Q: What are the two sequences?

A: The target is a carrier domain-containing protein from Streptomyces, possibly just one domain of it: MIDADRVLFDGVTGAIRKAKQMNGDPGDYEITPASRLDADLAMDSLDHVAMLVAIEEEFGVIASDEDFALGSVTTVADVMDVVRRLTDVPRH

The starting binder is a nanobody: QVQLQESGGGLVQAGGSLRLSCAASGRTFSIIAMGWFRQAPGKEREFVATINWASGATYYTDSVKGRFTISRDNAKNTVYLQMNSLKPDDTAVYYCAAAERYLYEVENPEGWDYWGQGTQVTVSS

Predicted starting complex, target first:
Amino acid sequence: MIDADRVLFDGVTGAIRKAKQMNGDPGDYEITPASRLDADLAMDSLDHVAMLVAIEEEFGVIASDEDFALGSVTTVADVMDVVRRLTDVPRH
Amino acid sequence: QVQLQESGGGLVQAGGSLRLSCAASGRTFSIIAMGWFRQAPGKEREFVATINWASGATYYTDSVKGRFTISRDNAKNTVYLQMNSLKPDDTAVYYCAAAERYLYEVENPEGWDYWGQGTQVTVSS
């Protein structure tokens, strides 16, 4: 049985790793849903932009600065919640 | 919109190998995942494997892990299913599927937007 939360987590963490690799940080950080983007993963403003682009590419969504508003998105779990909302688009 | 064409099916002895191909055509720029399902006579269509288009992340049903490998060629809009160590229980019509939106419940056929016509795989004992 393939867990939907695991699929979401894999996609988000993959986007974060891609963003950090694009900015020259190939780190093998352990990432959990509780990981804080700035404090634990050392993400700067360039990393955040690259993550947004990677999320749009992986999940097939259009994301805006408002979706990731500062102060409301601080952990990986917060990113997962935003992504889940963005991918909840009516079919047909 | 999107058309899927499977190839590579056939008759093979147990323990043998086959490689399935699925080429996508049409408005393929919107595809974000492709995968394989199979349906044996009298049974429901069941998930086999999927690959996410951008990341290349893969997921497999438990019964094929270690034996089947899904891969992609983005330039050709084609996915492959390498099937090794085939068993009679693998006998089924194999269907290629594609999705235009990200799927969290990858095993659910209803989430997949496009389907091929199917290719028969028969594994004799």
């Amino acid at each position: 049985m393939i867990d939907a939360d695991r699929v979401l987590f894999d996609g988000v963490t993959g986007a974060i790793r891609k963003a950090k690799q694009m900015n020259g940080d190939p780190g093998d950080y352990e990432i959990t849903p509780a990981s804080r983007l700035d404090a634990d993963l050392a993400m700067d403003s360039l990393d955040h932009v690259a993550m947004l682009v990677a999320i749009e590419e992986e999940f097939g969504v259009i994301a805006s600065d408002e979706d990731f508003a500062l102060g409301s998105v601080t952990t990986v779990a917060d990113v997962m919640d935003v992504v889940r909302r963005l991918t909840d688009v009516p079919r047909h | 919109q999107v058309q899927l064409q499977e190839s590579g099916g056939g008759l093979v002895q147990a323990g043998g190998s086959l490689r399935l191909s699925c080429a996508a055509s049409g408005r393929t720029f919107s595809i974000i995942a492709m995968g394989w399902f199979r349906q044996a006579p009298g049974k429901e269509r069941e998930f086999v494997a999927t690959i996410n288009w951008a990341s290349g992340a893969t997921y497999y049903t438990d019964s094929v892990k270690g034996r089947f490998t899904i891969s992609r060629d983005n330039a050709k809009n084609t996915v492959y299913l390498q099937m090794n160590s085939l068993k009679p229980d693998d006998t089924a019509v194999y269907y290629c599927a594609a999705a235009e939106r990200y799927l969290y419940e990858v095993e659910n056929p209803e989430g997949w937007d496009y389907w091929g016509q199917g290719t028969q795989v028969t594994v004799s004992s």

Q: Where is the site?

A: It spans the target's N-terminal M1 and I2, helical residues within A4 to G11 and E57 to F59, the adjoining G60, and T87 to R91 near the C-terminus. Numbering is sequential along each chain, with no antibody scheme. All structures and effects here are computed predictions, and none is confirmed by experiment.

Q: What do the binder mutations N52F in CDR2 and R101E and L103V in CDR3 do?

A: Predicted affinity increases, making this candidate the baseline. Position 52 trades a hydrogen bond to target E58 for packing on target V7. Position 101 gives up backbone bonds to target V89 and P90 but escapes the like charge of target R91. Position 103 stays peripheral. No single mutation can be credited yet.

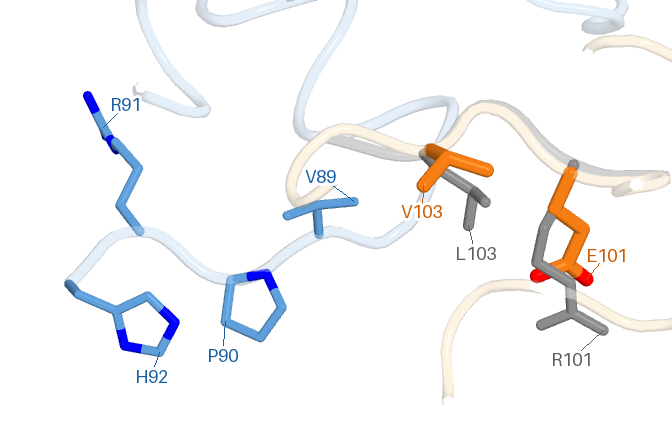
R101E and L103V near target V89 to H92, with old side chains gray, new ones orange and target residues blue. In every panel, a dashed line is a polar contact in that particular model; only those that persist from model to model count as bonds in the text.

Q: And A54N, S55R and E107V?

A: They come out behind in the prediction. N54 and R55 both bond to target E58, but CDR3's V107 abandons target M1 and I2, and binder Y102 loses its bond to E58. Those losses may outweigh the gains.

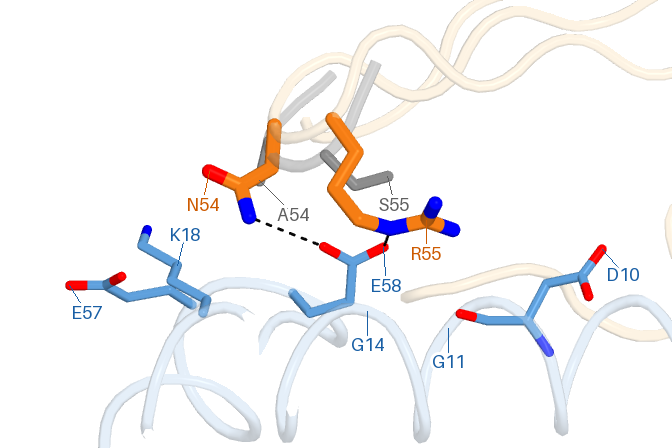
S55R and A54N near target D10, E57 and E58.

Q: Y59K, V103I and V106I?

A: The candidate scores far below the baseline, with no reliable pose. Binder Y59, in CDR2, covers target I2 and V7 and bonds to target D10, so losing its ring is one plausible cause.

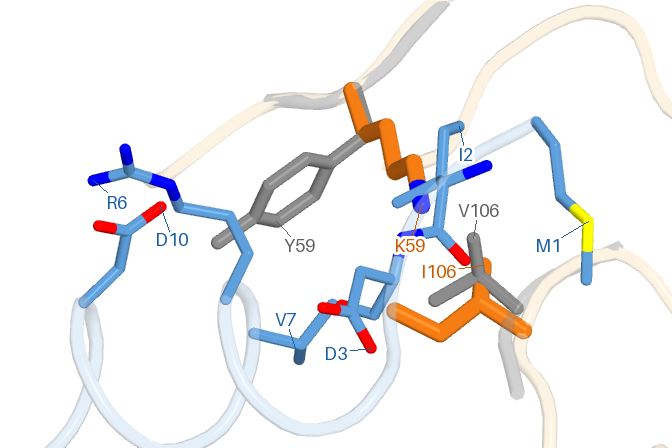
Y59K and V106I overlaid on the earlier pose, near target I2, V7 and D10.

Q: I32L in CDR1, with Y59Q and Y104F?

A: They are predicted to be very harmful, and the placement becomes uncertain. Position 59 again loses its ring, while CDR3's F104 lacks the hydroxyl that bonded to target T87.

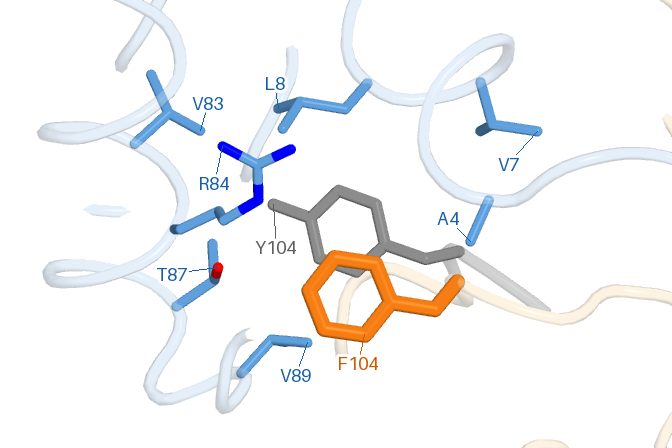
Y104F overlaid on the earlier pose, near target A4, L8 and T87.

Q: S55N, Y59W and Y104F?

A: Predicted affinity is about unchanged, and the baseline stays. W59 covers target I2, R6, V7 and D10, and F104 keeps the packing on target A4, L8 and T87. All three positions lose hydrogen bonds, which broad aromatic contact may offset.

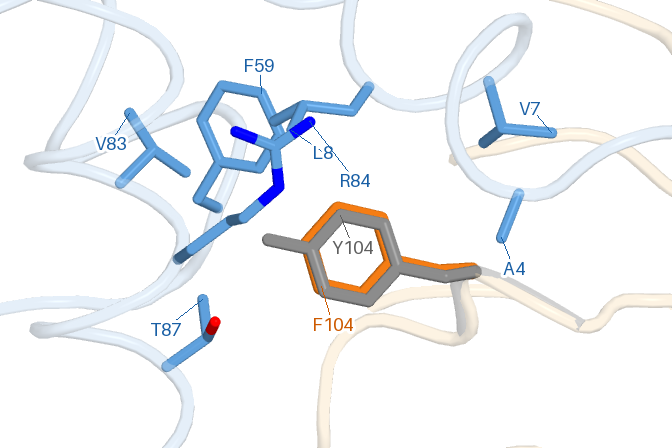
Y104F near target A4, L8, F59 and T87.

Q: F52L, Y59L and Y104Q?

A: Predicted affinity decreases sharply. The pose shifts, with Q104 bonding to target R84 and T87 instead of covering A4 and L8, and L59 missing target D10. Removing three rings together may loosen the fit.

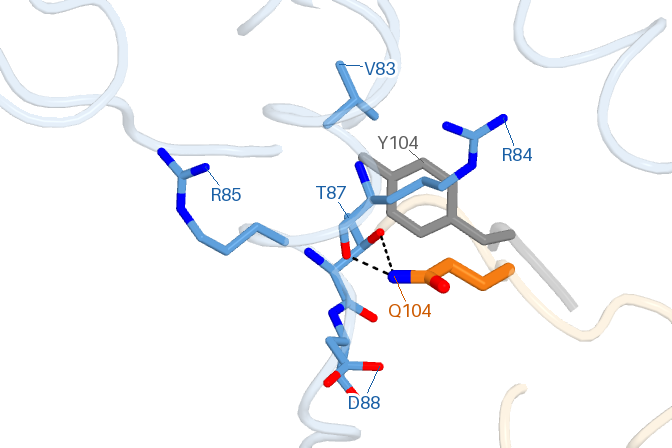
Y104Q near target R84 and T87, with the old binder overlaid on the new pose.

Q: Y59R, Y102N and Y104I?

A: These fall far behind in the prediction, leaving no dependable structure. Three tyrosines disappear, including CDR3's Y102, which lay against target V7, E58 and F59. The lost packing is a likely cause.

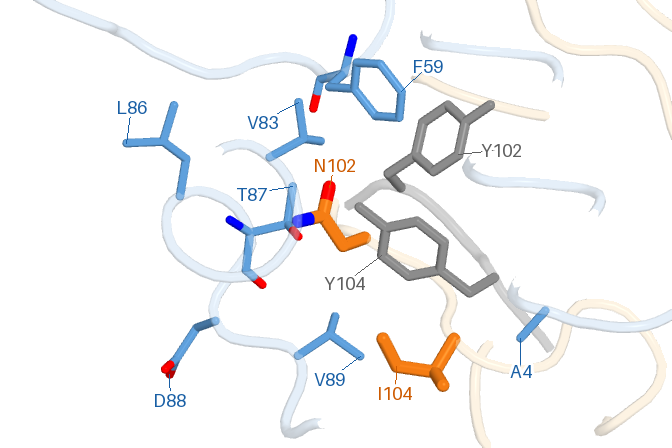
Y104I and Y102N overlaid on the earlier pose, near target A4, F59 and T87.

Q: What about S55E alone?

A: It is predicted to destabilize the complex. Binder S55 hydrogen-bonds to target E58 through both backbone and side chain. Glutamate loses both bonds and brings two negative charges together, which presumably repel.

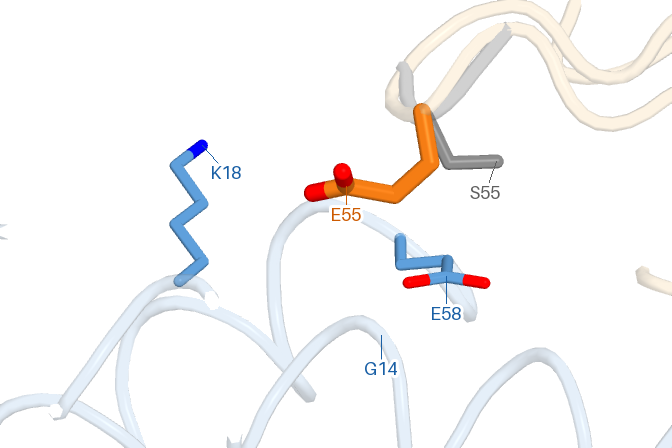
S55E near target G14, K18 and E58.

Q: And S55D?

A: It scores far below the baseline. The same bonds vanish and the same charge faces target E58, while binder Y102 also loses its V7 packing and E58 bond. The shorter acid may have less freedom to turn away.

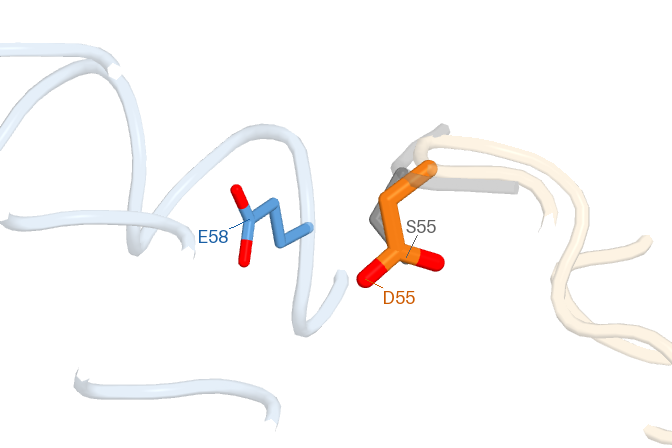
S55D beside target E58.

Q: A57N, in CDR2?

A: This is predicted to be helpful and joins the baseline. Alanine makes no lasting contact, whereas asparagine grazes target D10, G11 and E58. A neutral amide may suit this acidic edge, though such light contact explains little.

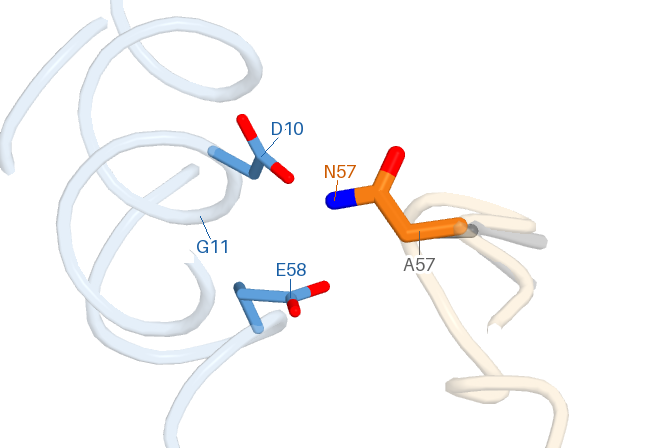
A57N near target D10, G11 and E58.

Q: F52H, A54T and N57D?

A: Predicted affinity drops steeply, and no pose is trustworthy. D57 would add an acid near target D10 and E58, and H52 would offer target V7 a more polar ring. Either could contribute.

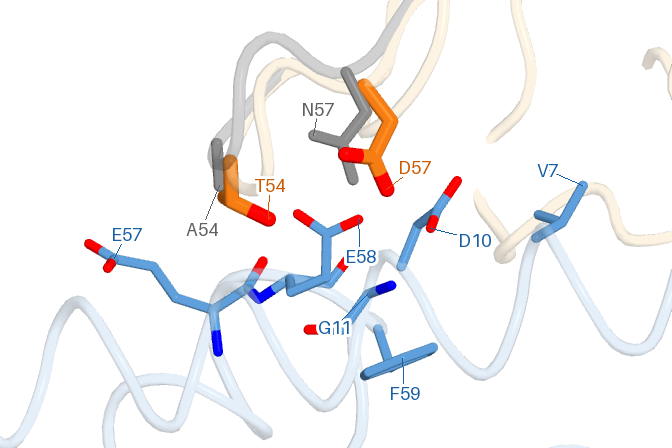
A54T and N57D overlaid on the earlier pose, near target D10, E57 and E58.

Q: S55T, N57S and Y59F?

A: They come out far behind in the prediction. T55 keeps the bonds to target E58, S57 only brushes target D10, and binder F59 keeps its packing but loses the D10 bond. Since the W59 candidate tolerates that loss, the contacts leave the size of the drop unexplained.

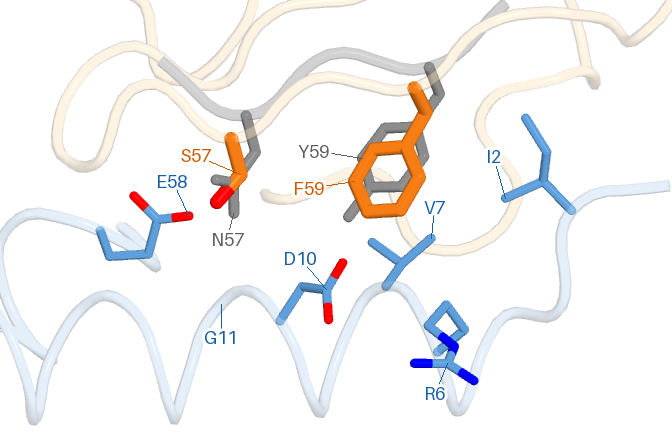
Y59F and N57S near target I2, V7 and D10.

Q: S55N, N57L and Y102H?

A: The set is predicted to be strongly destabilizing, with no settled pose. N55 is tolerated in an earlier candidate, so suspicion falls on leucine at the acidic edge or the smaller, more polar H102 against target V7 and F59.

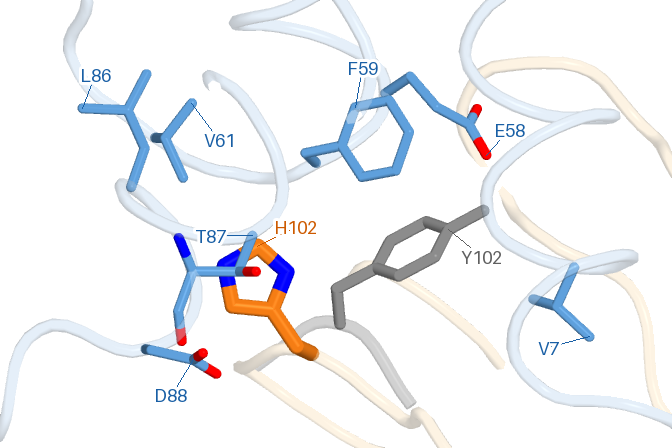
Y102H overlaid on the earlier pose, near target V7, E58 and F59.

Q: Y59L, Y104M and E107M?

A: This candidate scores far below the baseline. Much of the nonpolar packing survives, but the three positions lose their hydrogen bonds to target D10, T87 and the I2 backbone, respectively. Flexible hydrophobic chains seem insufficient replacements together.

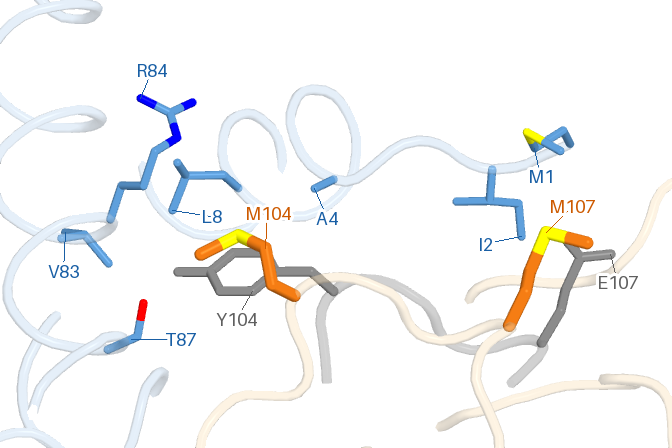
Y104M and E107M near target M1, I2, L8 and T87.

Q: S55V, Y59D and E107K?

A: They are predicted to be severely harmful, and the binder has no credible placement. V55 lacks a hydroxyl for target E58, D59 would confront target D10, and K107 reverses the charge beside the target's N-terminus.

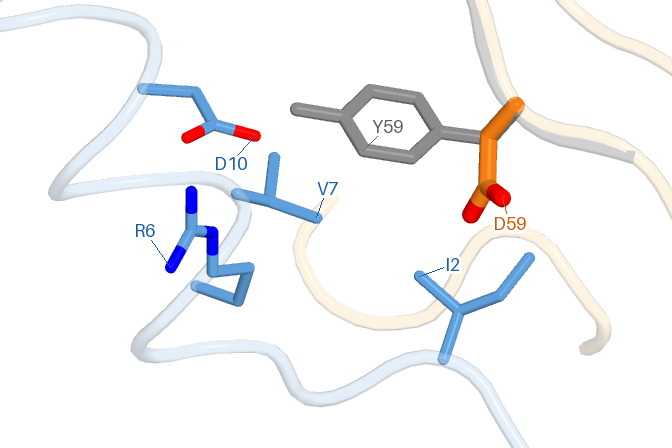
Y59D overlaid on the earlier pose, near target I2, V7 and D10.

Q: W53L, E101R and Y104K?

A: The candidate comes out ahead in the prediction and becomes the baseline. K104 trades aromatic packing for a salt bridge with target D88, and R101 regains the backbone bonds to target V89 and P90. Binder Y102 moves from target E58 toward L8 and T87, perhaps covering for the lost ring. Position 53, in CDR2, makes no stable contact either way. The gain belongs to the set.

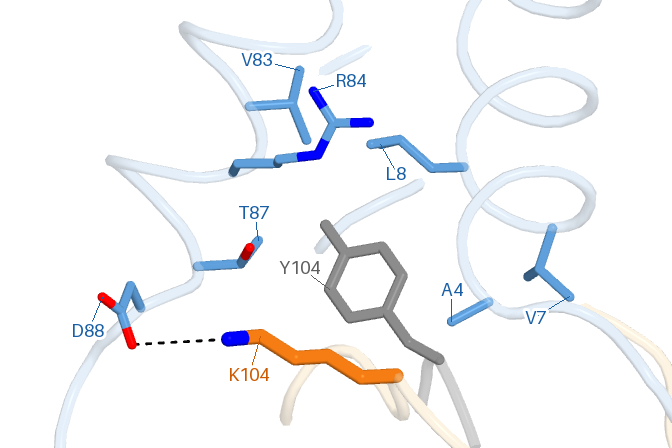
Y104K near target L8, T87 and D88.

Q: F52Y, N57K and Y59K?

A: Predicted affinity decreases greatly, and the pose is unresolved. The lysines replace N57, now bonded to target D10's backbone, and Y59, bonded to D10 too. Opposite charge apparently does not guarantee a fit there.

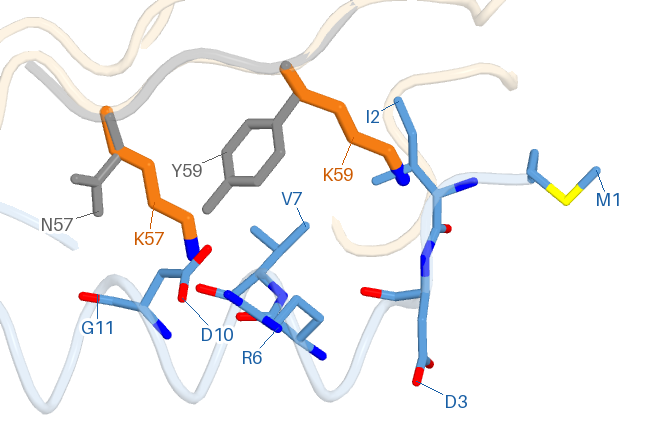
N57K and Y59K overlaid on the earlier pose, near target I2, V7 and D10.

Q: R101E, Y102F and D113A, all in CDR3?

A: Together they are predicted to be harmless but no improvement, so the baseline stands. E101 loses the backbone bonds and A113 the salt bridge to target R91, while F102 packs on target V7, L8, F59 and T87. Relief of the repulsion between the arginines may compensate.

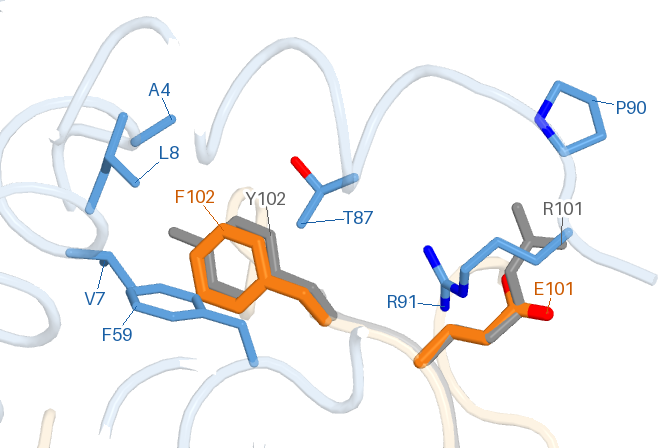
Y102F and R101E near target V7, L8, F59 and R91.

Q: And reverting with F52N?

A: It scores below the baseline and is dropped. Asparagine bonds to target E58 but leaves V7, while binder S55 and N57 each lose a backbone bond. This isolates a benefit of phenylalanine, probably from covering V7 and positioning CDR2.

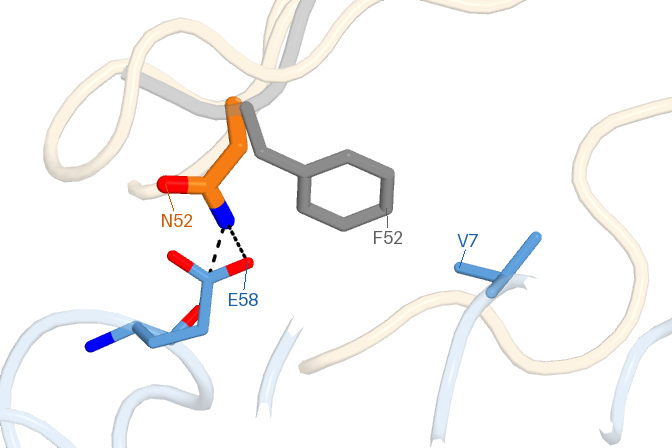
F52N near target V7 and E58.

Q: Which design is best overall?

A: The one carrying N52F, W53L, A57N, L103V and Y104K, with R101 restored. It scores far above the start, with a confidently predicted interface: QVQLQESGGGLVQAGGSLRLSCAASGRTFSIIAMGWFRQAPGKEREFVATIFLASGNTYYTDSVKGRFTISRDNAKNTVYLQMNSLKPDDTAVYYCAAAERYVKEVENPEGWDYWGQGTQVTVSS

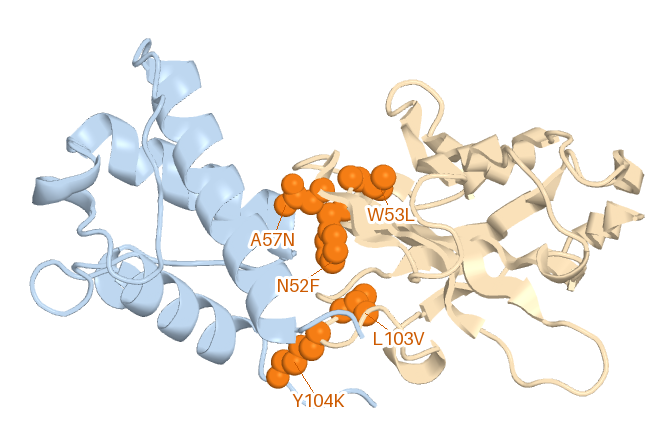
The final complex, with target pale blue, binder pale orange and side chains that differ from the start as orange spheres.

Q: What does this target want from a binder?

A: The predictions favor aromatic rings at binder 52, 59 and 102, covering target I2, V7 and F59. Every candidate with a nonaromatic residue at 59 fares much worse, though always alongside other mutations. Near target E58 and D10, they favor small neutral hydrogen-bonding residues, namely S55 and N57.

Binder F47, V106 and E107 hold the target's N-terminus in the best model. At the other end, K104 pairs with target D88, while R101 and D113 engage V89 to R91, although that pair appears replaceable. The predictions argue against acids at 55, asparagine at 52, and stripping several rings at once.